Tuning a nanobody against a bacterial YCII-related domain protein

This site on a bacterial YCII-related domain-containing protein poses a mixed chemical problem. Its helices expose methionine, tryptophan and leucine among acidic side chains, and its glycine-rich loops leave backbone open to solvent. A binder has to cover the greasy parts while satisfying the polar groups beside them. All structures and binding outcomes here are computed, and none is measured at the bench.

Target: MPNYLLAYHGGGEPESEEAQAAVMLAWNEWLEATGEAMLDLGSPVGATMTVGSDGAVGPAPADPVSGYSIIEADDMDAALEIAKGCPVLADGGSVEVSELVDMEFDDEDDDDDEDEDEDD

Starting nanobody: QVQLQESGGGLVQAGGSLRLSCAASGHLRRILAIGWFRQAPGKEREFVGAIMRVMGYTSYADSVKDRFTISRDNAKNTVYLEMNNLKPEDTAVYYCAAKTPSRLPVENIEGYNYWGQGTQVTVSS

Numbering is sequential along each chain, not by an antibody scheme. Every mutation is in the binder, and each round is compared with the parent, the best design so far.

Round 1 makes S102T/R103K in CDR3. What this does, basically, is leave predicted binding about as it was. Lys103 still rests against target Glu32 but lacks the arginine's salt bridge, and Thr102, like the serine, only grazes the helix. The bridge seems dispensable. The parent stays.

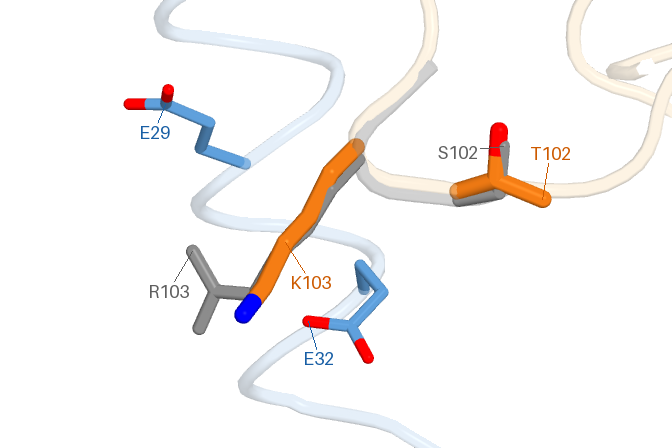
S102T/R103K near target Glu29 and Glu32, with old side chains gray, new ones orange and target residues blue. In every panel, a dashed line is a polar contact in that particular model; the description keeps to bonds found in a majority of the models.

Round 2 makes R53T/S59W in CDR2. What this does to predicted binding is weaken it greatly, leaving no reliable pose. The parent's Arg53 pairs with target Asp40, lies against Leu41 and hydrogen-bonds to the Gly42 backbone, while its Ser59 just brushes target Met24. Threonine probably cannot replace that reach and charge, and tryptophan may be too bulky.

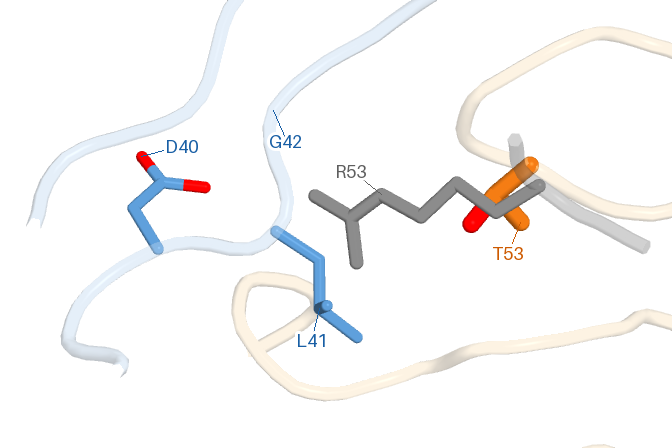
R53T with target Asp40, Leu41 and Gly42.

Round 3 is the V54E/Y57R variant, in CDR2. Predicted verdict: severely impaired binder, with no dependable placement. Val54 normally meets target Trp27, while Tyr57 covers target Gly12, Pro14, Gln20, Val23 and Met24 and hydrogen-bonds to Asp91. Burying charges on this largely nonpolar patch is a likely cost.

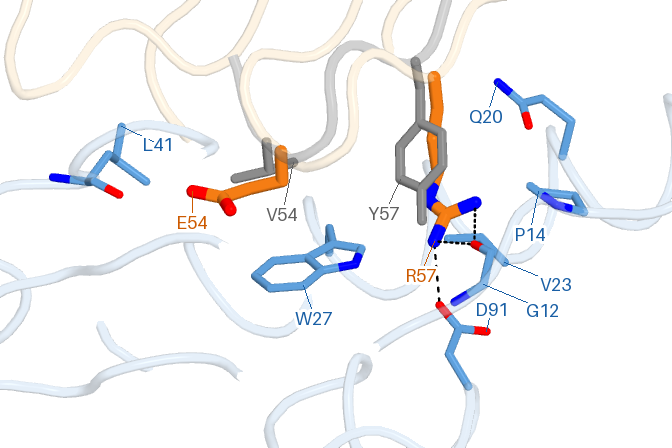
V54E/Y57R with target Pro14, Gln20, Val23, Trp27 and Asp91.

In round 4, upon Y57F/L104Q, the complex is predicted to form less readily. Phe57 keeps most of the ring's packing but loses target Gly12 and, having no hydroxyl, the bond to Asp91. In CDR3, Gln104 gives up a faint contact with target Asn28. The binder shifts, and its Val106 leaves target Met24.

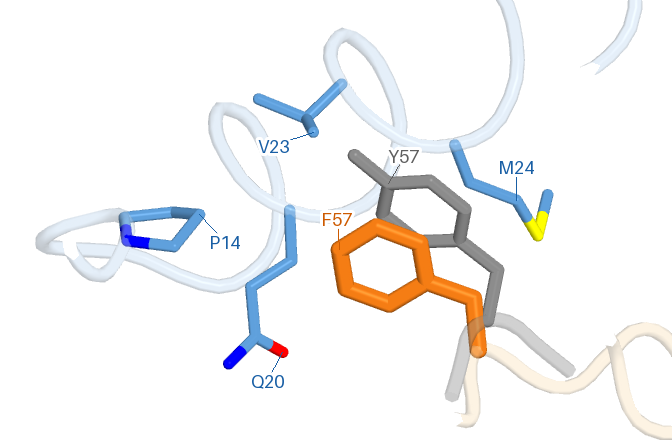
Y57F with target Pro14, Gln20, Val23 and Met24, the old binder laid onto the new pose.

Round 5 makes L32I/K99D, in CDR1 and CDR3. What this does, basically, is reduce predicted binding. Ile32 keeps target Leu31 but loses Asn28, and Asp99 drops the lysine's hydrogen bond to that same asparagine. The pose moves, pulling binder Arg29 off target Asp40 and Leu41 and bringing binder Asp62 near target Glu17, a likely repulsion. New packing by CDR2 apparently does not compensate.

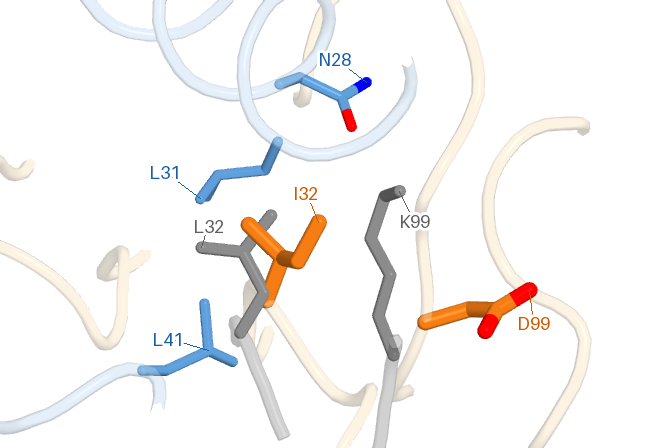
L32I/K99D with target Asn28, Leu31 and Leu41.

Round 6 makes V54I/Y57W. What this does to modelled binding is weaken it. Ile54 meets target Trp27 as valine does. Trp57 lies on target Val23, Met24 and Trp27 but abandons Gly12, Pro14, Gln20 and Asp91, suggesting that the larger ring fits poorly between loop and helix. The starting design remains the parent.

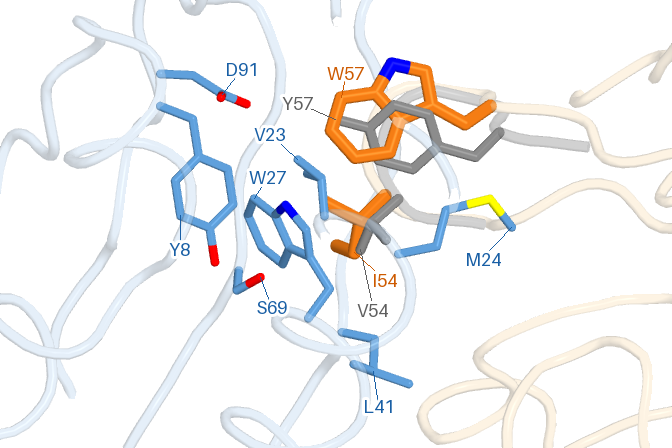
V54I/Y57W with target Val23, Met24, Trp27 and Asp91.

Round 7 is the T58I/L104Y variant, in CDR2 and CDR3. Predicted verdict: improved binder. Ile58 keeps the hydrogen bond from its backbone to target Gln20, and Tyr104 skims target Asn28 as leucine does. These contacts do not explain the gain. The variant becomes the parent.

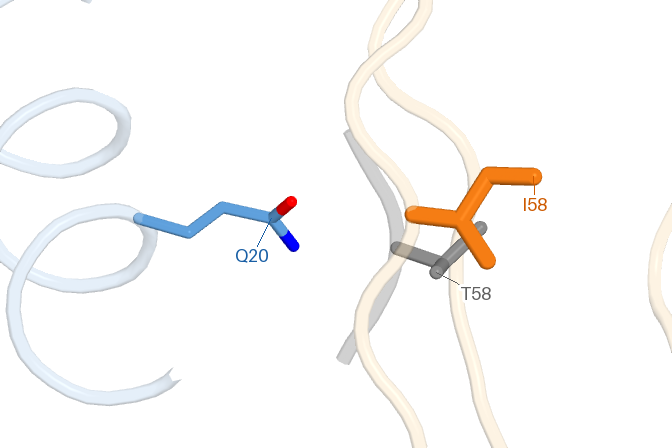
T58I with target Gln20.

In round 8, upon M55R/R103E, the complex is expected to form more readily. In CDR2, Arg55 preserves methionine's packing on target Trp27 and adds hydrogen bonds to the backbone of Gly10 and Gly11. Arginine plausibly suits this spot, with a nonpolar stem for the ring and a donor tip for loop carbonyls. Glu103 loses a backbone hydrogen bond to target Glu32, and binder Tyr57 leaves target Gly12. Either mutation could supply the gain, and both carry forward.

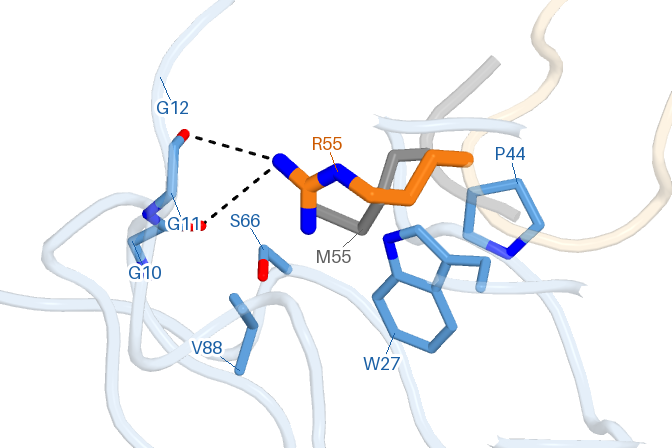
M55R with target Gly10, Gly11, Gly12 and Trp27.

Round 9 makes R30L/Y57E. What this does, basically, is sharply reduce predicted binding, and no credible pose emerges. In CDR1, leucine cannot reproduce the hydrogen bonds from Arg30 to the backbone of target Gly35 and Met38. Glu57 also puts a charge where the ring covers target Val23 and Met24. Both changes probably hurt.

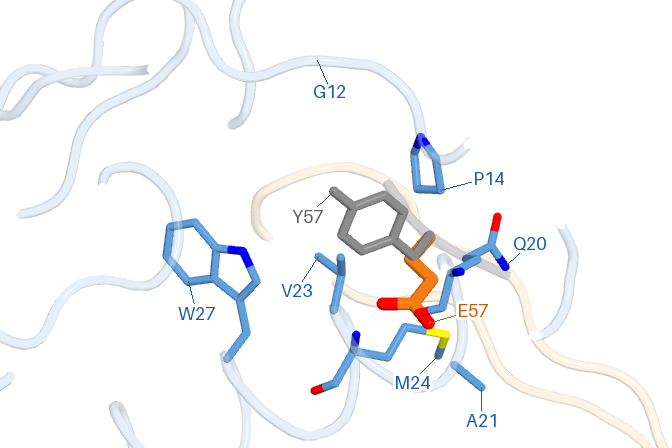
Y57E with target Pro14, Gln20, Val23 and Met24, the variant laid onto the parent's pose.

Round 10 makes R55M/E103G. What this does to computed binding is weaken it. Met55 lies on target Val23 and Met24, giving up the glycine loop and Trp27. In the shifted pose, binder Gly103 and Lys99 gain polar contacts with target Glu32, but binder Arg53 loses its salt bridge to target Asp40. This fits a useful role for Arg55, though position 103 again changes alongside it.

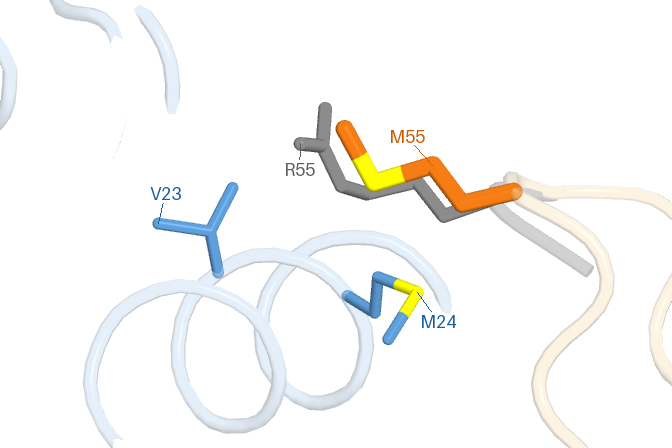
R55M with target Val23 and Met24, the old binder laid onto the new pose.

Round 11 is the G56T/P101K variant. Predicted verdict: severely impaired binder, without a trustworthy pose. In the parent, Gly56 of CDR2 grazes target Pro44, and Pro101 of CDR3 sits against target Leu31. Replacing glycine and proline may reshape both loops, and lysine is probably a poor partner for leucine.

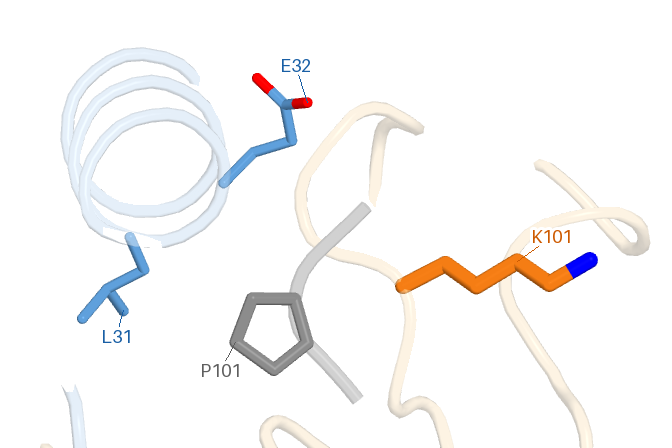
P101K with target Leu31 and Glu32, the variant laid onto the parent's pose.

In round 12, upon R29K/Y57N, the modelled complex forms less readily. In CDR1, Lys29 retains arginine's packing on target Asp40 and the backbone bond to Leu41. Asn57 hydrogen-bonds to target Gln20 but no longer reaches Pro14. Despite some new contacts nearby, binder Arg53 loses its salt bridge and Ile58 its backbone bond. The missing ring is the likelier cause.

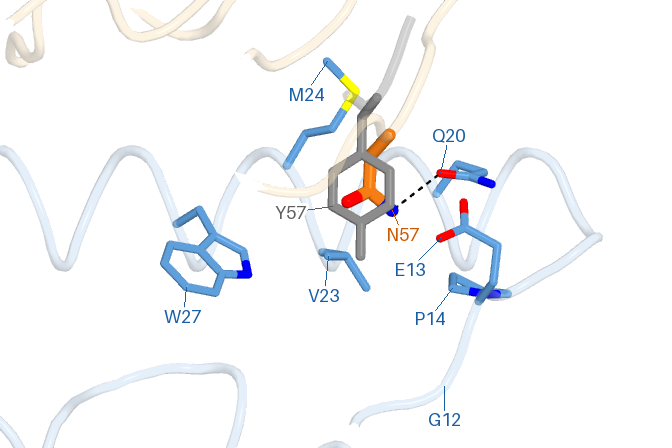
Y57N with target Pro14, Gln20, Val23 and Met24.

Round 13 makes L32S/T100Y, in CDR1 and CDR3. What this does, basically, is boost predicted binding. Leucine's packing on target Asn28, Leu31 and Leu41 dwindles to light touches on the two leucines, and neither residue at position 100 holds a lasting contact. Binder Lys99 and Tyr104 also lose hydrogen bonds to target Asn28. The contacts leave the gain unexplained. This variant becomes the parent.

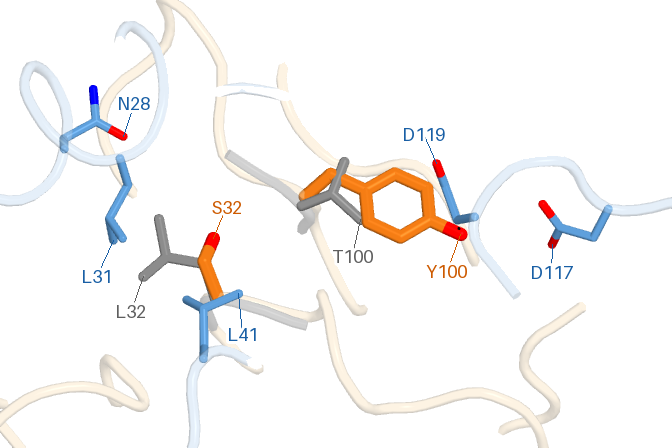
L32S/T100Y with target Asn28, Leu31 and Leu41.

Round 14 makes G56V/S59V in CDR2. What this does to predicted binding is weaken it greatly. Val56 presses more closely on target Pro44 than glycine does, and Val59 meets target Met24 as serine does. Contacts grow, so they do not account for the drop. Strain from a branched residue at 56 is one possibility, consistent with round 11.

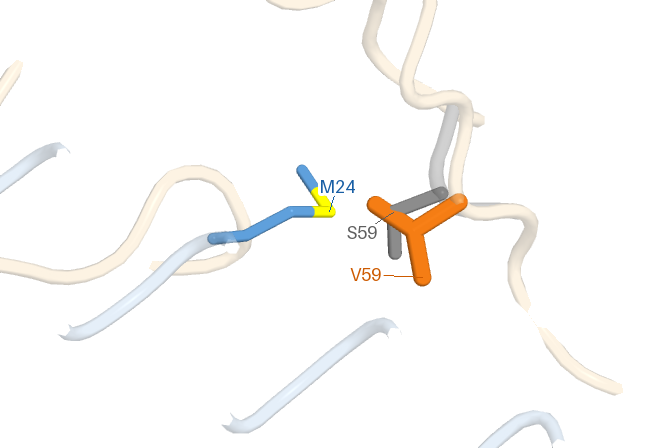
S59V with target Met24.

Round 15 is the H27L/E103H variant. Predicted verdict: severely impaired binder. Position 27 in CDR1 has no stable target contact before or after. His103 gains a backbone hydrogen bond to target Glu32, while binder Arg55 loses its bond to target Gly11. Such modest changes hardly explain so large a loss. The parent stays.

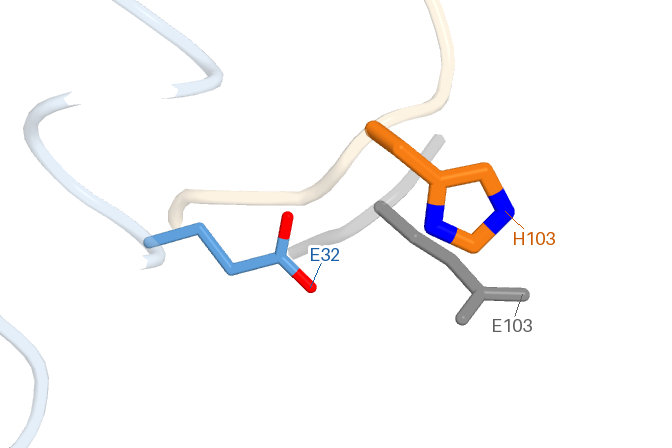
E103H with target Glu32.

The best design comes from round 13. It carries L32S/M55R/T58I/T100Y/R103E/L104Y and is predicted to bind far better than the start, with a confidently modelled interface.

Final nanobody: QVQLQESGGGLVQAGGSLRLSCAASGHLRRISAIGWFRQAPGKEREFVGAIMRVRGYISYADSVKDRFTISRDNAKNTVYLEMNNLKPEDTAVYYCAAKYPSEYPVENIEGYNYWGQGTQVTVSS

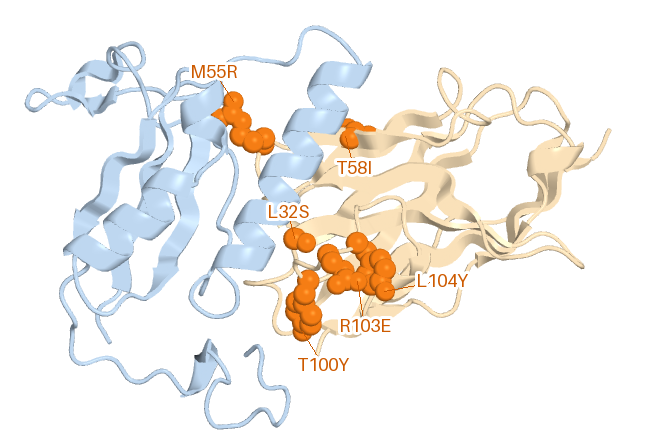
The final complex, with the target pale blue, the binder pale orange and side chains that differ from the start as orange spheres.

The predictions favor an interface led by CDR2, with a nonpolar center. Binder Met52 and Val54 cover target Met24, Trp27 and Leu31, and binder Tyr57 spans target Pro14, Gln20, Val23 and Met24. Around them, long hydrogen-bond donors suit the exposed loops: Arg30 for target Gly35 and Met38, Arg53 for target Asp40 and Gly42, and Arg55 for target Gly10 and Gly11. Binder Pro101 adds packing on target Leu31, and framework Lys65 pairs with target Glu17.

The predictions also favor keeping binder Gly56 and Ser59 small and retaining Ser32, Ile58, Tyr100, Glu103 and Tyr104, whose roles are unclear. They disfavor replacing Tyr57, putting a charge at 54, or shortening the loop-binding arginines, and extra bonds to target Glu32 bring no evident reward. Because every round changes two positions, these single-residue preferences remain inferences.